User: The target is a glutaredoxin domain-containing protein from Streptosporangiaceae: MSAISSVLSTTAISFLAAYTLWLVLTNLPRRGYASSFKDADHGGVVLYWRPGCRFCMRLRLRLRFTRLSYHEINIWKDQEAARFVRSVADGNETVPTVTVAGRAMVNPSLQQLIDAVKVSAPQLLPAEDGRKKPSQP

The starting design is a 90-residue minibinder: SEEEIKAKLLAYLAYLIYIKAKLYYIYDYLRRELRRERRRALRRARSREERERIHRRYNEAEWKLEDAHNIAIIATNIKMIIVLRKLQQL

Predicted structure:
């Protein structure tokens, strides 16, 4: 009753706990990354997102592993940000939307985002081992 | 008895599973209704300012719905975990 029942129960608990933790974490702003449209550094990387957006959550998670410096704006709490997204996404509030040095990309892959950073804002990339990028004005 | 306790825990687990299914159904229904209402309101808007007010109103409503839904699902999942842990101990 017995070893199989215990394994099934443990598996169910682990899945529920992991999913529940994921729900909590993905709907919270990242400490030190959350911003408003007014306060964000638009010369760098700005991510526009909303709670419940699956693609936004994937991108936000993957960005954590890049150590890229960026700001994120919840468009549901920031009317100016929502207006901006509508202006670059054909009148829609399509998220994720990312700007790199002011250039907008609608629903970009992580690689497209990183490539844009390498071209337009390379100073935001983390330093490679033993090497540092030159300062830029 | 142990069998009676187990039966009550299983019944409560079934109830929680039912509640979670209802929460997803209600969420999906209300979300679709909000989006339909936004589209209707935008078609009738006569100015840019009115369109901006409509977007803000429905963004706030969708955010409140999302938040309430997530809180309810989290609470339900925690209760399910507690019940499953109690069942493991029997």
């Amino acid at each position: 009753m017995s070893a199989i029942s215990s394994v099934l129960s443990t598996t169910a608990i682990s899945f529920l706990a992991a999913y529940t933790l994921w729900l909590v974490l993905t709907n919270l702003p990242r400490r030190g990354y959350a911003s408003s449209f007014k306060d964000a550094d638009h010369g760098g990387v700005v991510l526009y997102w909303r709670p419940g957006c699956r693609f936004c959550m994937r991108l936000r998670l993957r960005l954590r592993f890049t150590r890229l410096s960026y700001h994120e704006i919840n468009i549901w709490k920031d009317q100016e940000a929502a207006r901006f997204v509508r202006s670059v996404a054909d009148g829609n509030e399509t998220v994720p939307t990312v700007t790199v040095a002011g250039r907008a990309m609608v629903n970009p892959s992580l690689q497209q985002l990183i490539d844009a950073v390498k071209v337009s804002a390379p100073q935001l990339l983390p330093a490679e081992d033993g090497r540092k990028k030159p300062s830029q004005p | 008895s142990e069998e009676e306790i187990k039966a009550k825990l299983l019944a409560y687990l079934a109830y929680l599973i039912y509640i979670k299914a209802k929460l997803y159904y209600i969420y999906d229904y209300l979300r679709r209704e909000l989006r339909r209402e936004r589209r209707r309101a935008l078609r009738r808007a006569r100015s840019r300012e009115e369109r901006e007010r409509i977007h803000r109103r429905y963004n706030e409503a969708e955010w409140k719905l999302e938040d309430a839904h997530n809180i309810a699902i989290i609470a339900t999942n925690i209760k399910m975990i507690i019940v499953l842990r109690k069942l493991q101990q029997l």

How does it sit on the target?

Reply: Every structure and binding change here is computed, not measured. The binder lies mainly along its second helix. At one end, its E52 forms salt bridges with target R83 and R86. In the middle, its N59, E62, W63 and E66 gather around target W76. Farther along, its I74, N77, M80, I81 and L84 meet a largely hydrophobic target helix between I13 and V24. From the binder's first helix, Y24 hydrogen-bonds to target Y19.

User: The first candidate is E62M+N70Y. Binder E62 rests on target W76, while N70 grazes target L23 and N27. Would you expect these swaps to destabilise the complex?

Reply: No, it is likely stabilised, and this becomes the working design. M62 stays on target W76, and Y70 packs against target L23, V24 and N27. Both plausibly bury more nonpolar surface, together outweighing a lost salt bridge between binder R38 and target E93.

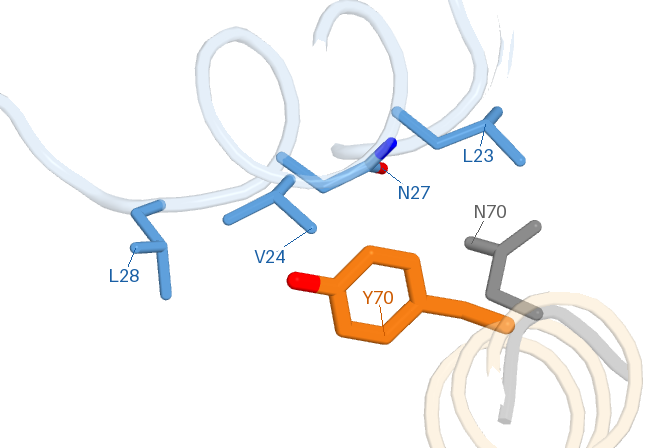
N70Y beside target L23, V24, N27 and L28, with the old side chain gray, the new one orange and target residues blue. Throughout, dashed lines are the polar contacts of just the one model drawn; only those that persist from model to model count as bonds in the text.

User: Binder I74 sits on target T20, L23 and V24, and Q88 touches target S9 and hydrogen-bonds to T10. Is I74L+Q88K an upgrade or a downgrade?

Reply: A predicted downgrade. K88 keeps both contacts, but L74 only brushes target T20 and V24. Looser packing or the added charge could be responsible.

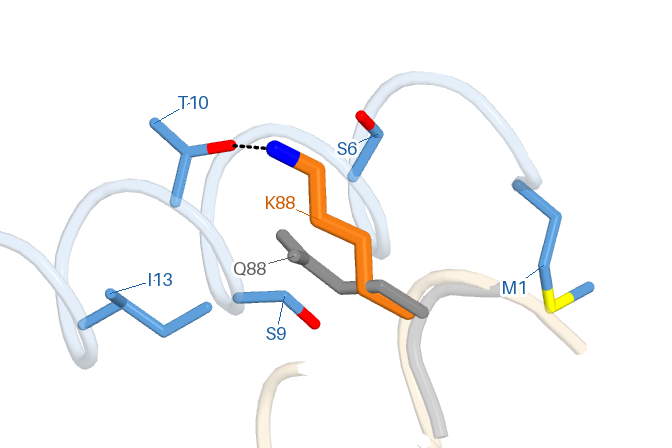
Q88K with target S9, T10 and I13.

User: I74T+I81V changes that same isoleucine along with I81, which lies against target L16 and A17. What is the expected outcome?

Reply: Binding is likely impaired relative to the working design. V81 retains its partners, whereas T74 hardly reaches target T20 and V24. A small polar side chain probably covers that patch poorly.

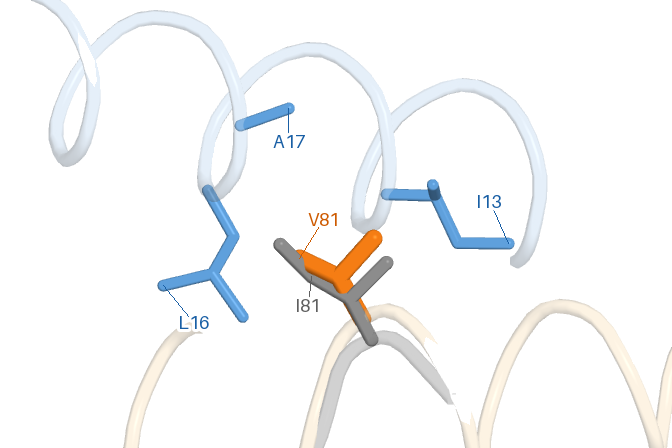
I81V with target I13, L16 and A17.

User: Binder R56 hydrogen-bonds to target Q79, and N59 touches target W76 while hydrogen-bonding to E93. Is R56E+N59S a gain, a loss or neutral?

Reply: A predicted loss. E56 and S59 still touch target Q79 and W76 respectively, but both hydrogen bonds disappear. Serine is probably too short to reach target E93, though the charge reversal may also matter.

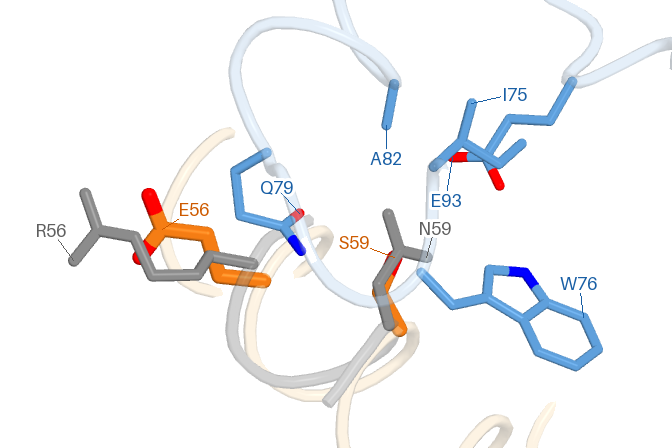
R56E and N59S with target W76, Q79 and E93.

User: Binder M62 and W63 both lean on target W76, and W63 also on K77. Would M62V+W63D destabilise the complex?

Reply: Yes, the predicted destabilisation is large. V62 still meets target W76, but D63 has little contact with it or K77. Shortening both side chains probably leaves the target's tryptophan poorly covered.

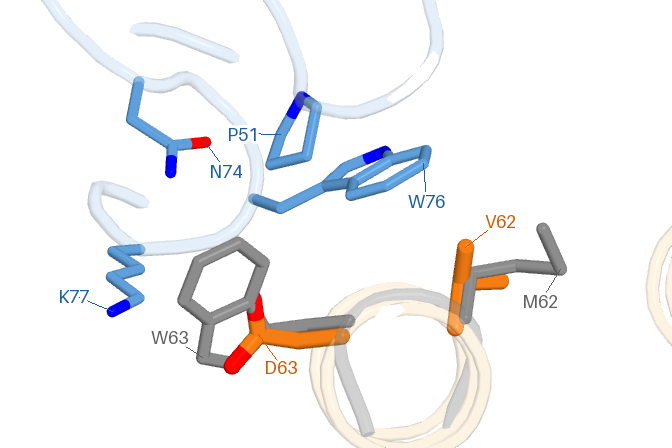
M62V and W63D with target P51, N74, W76 and K77.

User: Binder R85 rests on target I13, and L87 skims target M1. Is R85Q+L87F a step up or down?

Reply: Neither; the prediction is a sideways move, so the working design stays. Q85 only grazes target I13, and F87 just reaches target S5 and S9. Both positions seem peripheral.

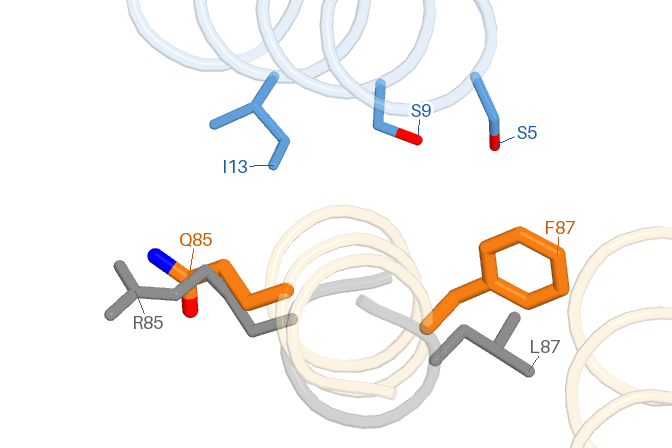
R85Q and L87F with target S5, S9 and I13.

User: Binder N59 contacts target W76 and E93, and Y70 covers target L23, V24 and N27. What do you expect from N59S+Y70R?

Reply: Likely weaker binding. S59 again lacks the hydrogen bond to target E93, and R70 packs only against target N27. Giving up that bond, the ring's hydrophobic contacts, or both could explain it.

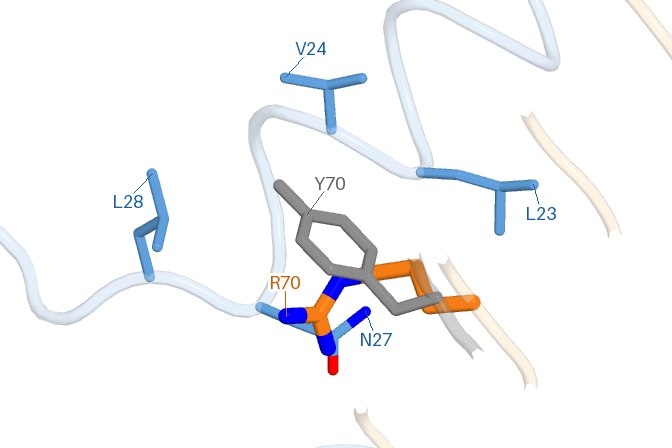
Y70R with target L23, V24, N27 and L28.

User: Binder R56 hydrogen-bonds to target Q79, while D67 has no consistent partner. How would you label R56K+D67M: gain, loss or neutral?

Reply: A predicted gain, and both swaps join the working design. K56 touches target Q79 without the hydrogen bond, and M67 reaches target L28 and P51. Replacing an idle acid with a flexible hydrophobic side chain is the plausible benefit, although neither swap appears alone.

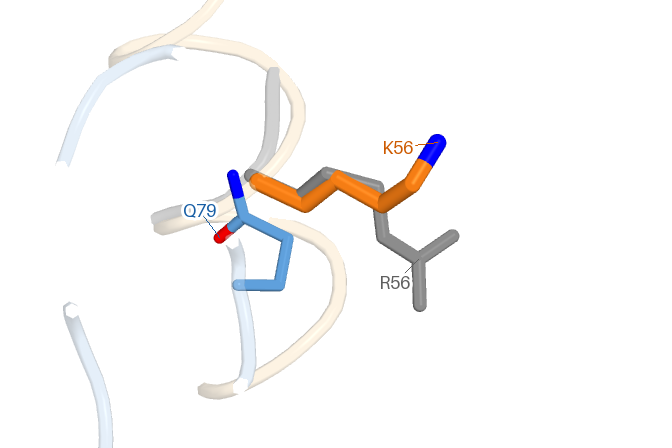
R56K with target Q79.

User: Binder E52 pairs with target R83 and R86, and R85 now only skims target I13. Would E52K+R85E make the complex less stable?

Reply: Yes, it is likely destabilised. E85 remains marginal, while K52 loses both salt bridges and finds no lasting contact. A positive charge is probably unwelcome beside the target's arginines.

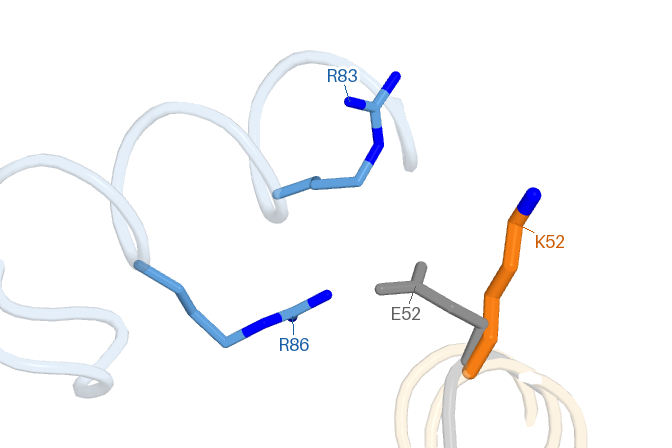
E52K with target R83 and R86.

User: Binder L84 lies on target I13, and Q88 now hydrogen-bonds to target S9 and T10. Upgrade or downgrade for L84K+Q88K?

Reply: A large predicted downgrade. K84 still meets target I13, but puts a charge against a hydrophobic surface, which is probably costly. K88 keeps only the bond to target T10 and may share the blame.

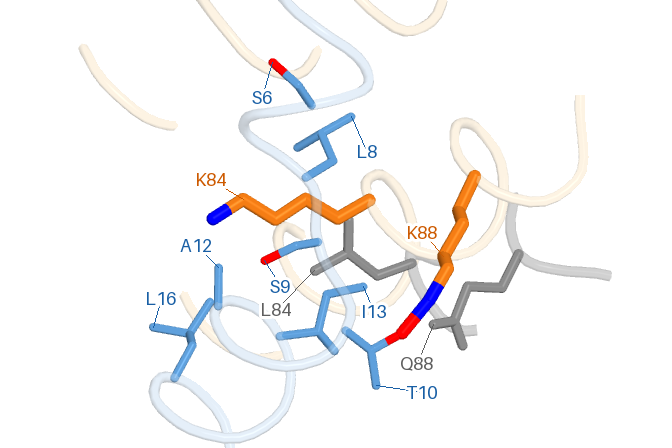
L84K and Q88K with target S9, T10, A12, I13 and L16.

User: Binder E52 holds its salt bridges to target R83 and R86, and N77 contacts target L16 and hydrogen-bonds to T20. What is the outlook for E52Y+N77H?

Reply: Binding is likely impaired. H77 preserves the hydrogen bond and packs on target L16 and Y19, but Y52 trades the salt bridges for contact with target Q79. As with E52K, losing the acid is a reasonable suspect.

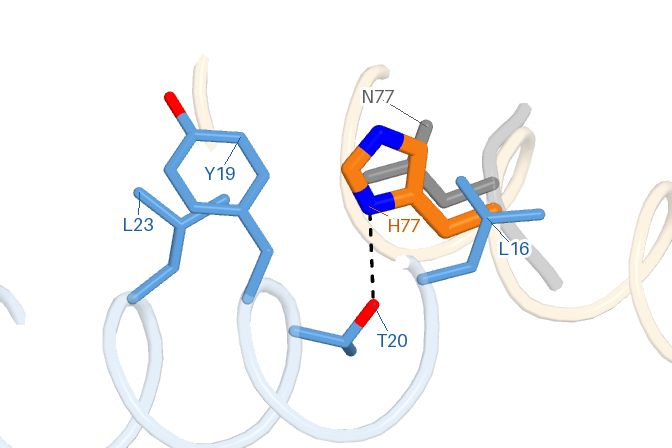
N77H with target L16, Y19, T20 and L23.

User: Binder E60 lightly touches target W76, and I81 sits against target L16 and A17. Is E60I+I81P a gain, a loss or neutral?

Reply: A large predicted loss, with no reliable placement of the binder from which to read contacts. Proline lacks the backbone amide hydrogen a helix needs, so P81 may distort the binding helix.

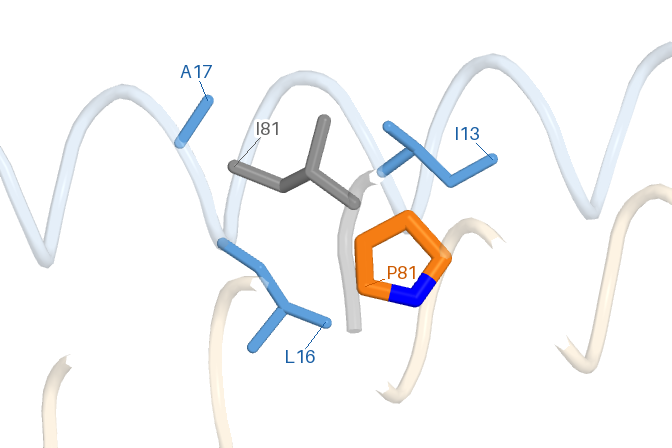
I81P with target I13, L16 and A17.

User: Binder W63 touches target P51, W76 and K77, and L84 touches target I13. Would you expect W63F+L84E to destabilise the complex?

Reply: Yes, severely, according to the prediction, and the binding arrangement becomes uncertain. This echoes L84K, suggesting that charge suits position 84 badly, though an effect of F63 cannot be excluded.

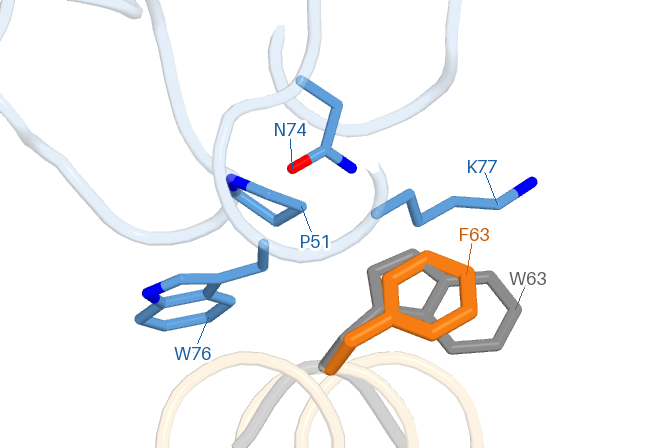
W63F, laid onto the earlier design's pose, with target P51, N74, W76 and K77.

User: Binder I74 now rests on target T20 and V24, and I81 on target L16 and A17. Is I74L+I81V an upgrade or a downgrade?

Reply: Neither; predicted binding stays about level, and the swaps are not kept. L74 holds target V24 and V81 holds target L16, so modest aliphatic changes seem tolerable. That points toward K88 and T74 in the earlier losses involving these swaps, although the working design has changed since then.

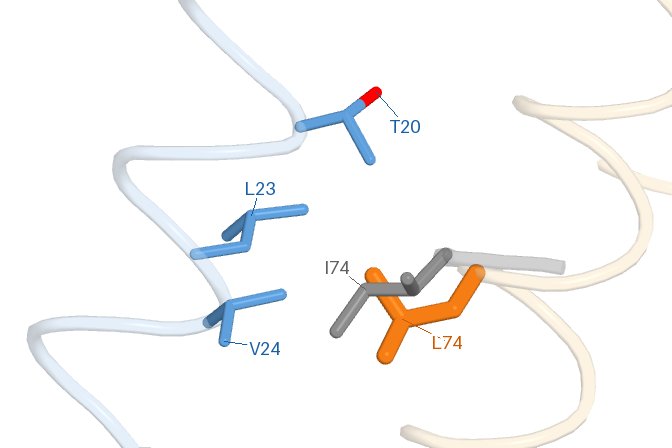
I74L with target T20, L23 and V24.

User: With those isoleucines still on the same target residues, what is the expected result of I74P+I81W?

Reply: Binding is likely impaired. P74 makes only faint contact with target T20 and V24, and W81 shifts to target I13. Binder W63 also loses its packing on target W76, as does M80 on target L16. A helix disturbed by proline or displaced by the bulky ring could account for this.

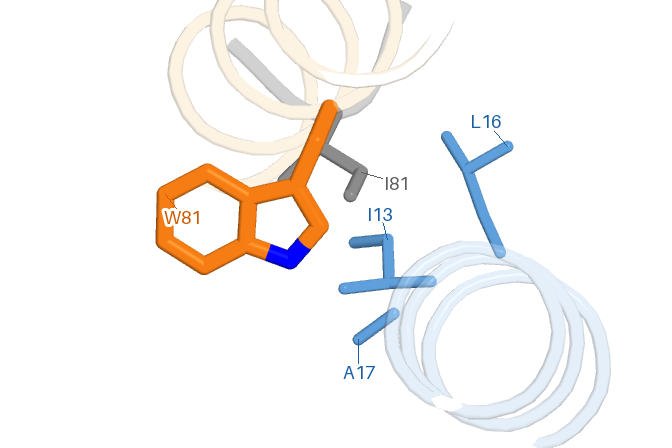
I81W with target I13, L16 and A17.

User: Binder W63 and E66 both contact target P51 and W76, with W63 also on K77. Gain, loss or neutral for W63Q+E66Q?

Reply: A predicted gain, making this the working design. Q63 hydrogen-bonds to target N74 while still packing against W76 and K77, and Q66 meets target P51, G52 and W76. Position 63 evidently needs no aromatic ring: glutamine may offer reach that aspartate lacks, plus a polar partner for target N74. Removing the charge at 66 may help too.

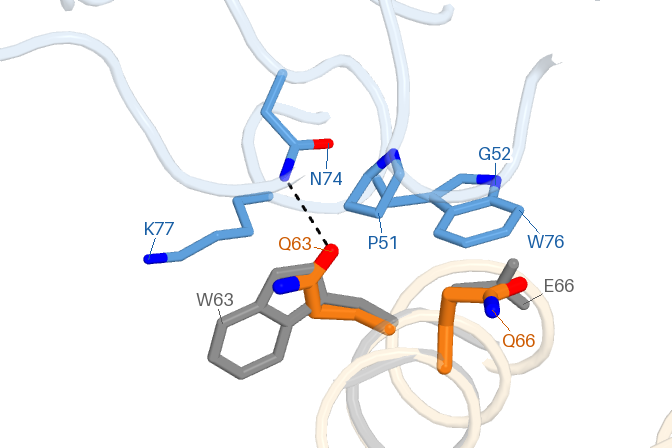
W63Q and E66Q with target P51, G52, N74, W76 and K77.

User: Binder N59 touches target W76 and hydrogen-bonds to E93, while Q88 touches target M1 and S9 and hydrogen-bonds to T10. Does N59L+Q88F destabilise the complex?

Reply: Yes, likely by a wide margin, and no trustworthy bound arrangement emerges. Neither new side chain can make those hydrogen bonds, which may explain the drop, but their shares cannot be separated.

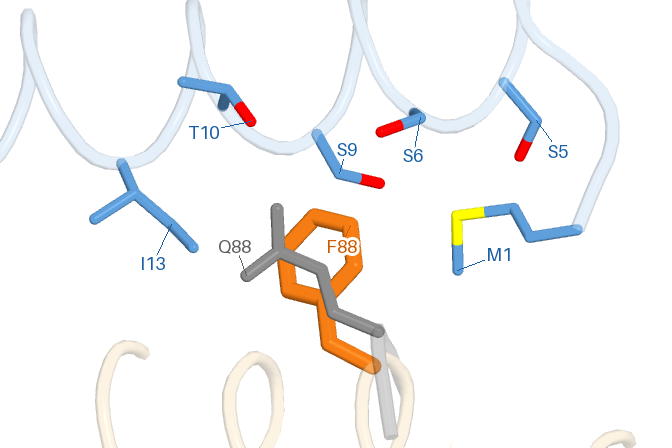
Q88F, laid onto the earlier design's pose, with target M1, S9 and T10.

User: Binder Q66 lies against target P51, G52 and W76, and I73 grazes target L23. Is Q66M+I73F an upgrade or a downgrade?

Reply: Neither; it is a predicted sideways move and is not carried forward. M66 keeps the same partners, and F73 packs against target Y19 and L23. The contacts do not explain why that extra packing brings no benefit.

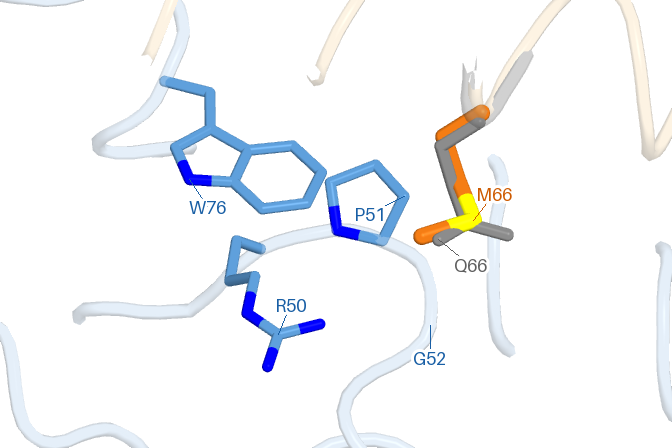
Q66M with target R50, P51, G52 and W76.

User: Which design comes out best overall?

Reply: The one carrying R56K+E62M+W63Q+E66Q+D67M+N70Y, with a confidently modelled interface and far better predicted binding than the start.

Its sequence is: SEEEIKAKLLAYLAYLIYIKAKLYYIYDYLRRELRRERRRALRRARSREERERIHKRYNEAMQKLQMAHYIAIIATNIKMIIVLRKLQQL

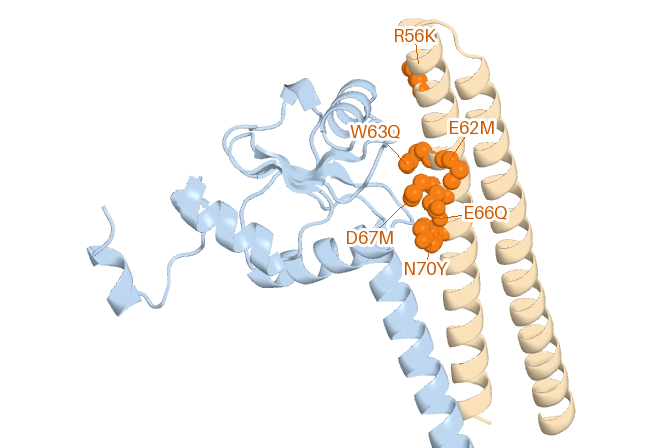
The whole final complex, with the target pale blue, the binder pale orange and the side chains that differ from the start as orange spheres.

User: What does this target want from a binder?

Reply: The predictions favor a long helix whose chemistry changes along its length, though paired swaps leave individual contributions uncertain. Binder position 52 suits an acid facing target R83 and R86, and 56 accepts lysine or arginine. Asparagine at 59 reaches target E93, and glutamine at 88 reaches target T10.

Around target W76 and P51, the predictions favor long, uncharged side chains: methionine at binder 62 and 67, glutamine at 63, and glutamine or methionine at 66. Along the target's hydrophobic helix, they favor tyrosine at binder 70 and aliphatic residues at 74, 81 and 84, with N77 hydrogen-bonding to target T20.

They argue against proline in the binding helix, charge at 84, shortening 62 and 63 together, and giving up the acid at 52 or the amides at 59 and 88.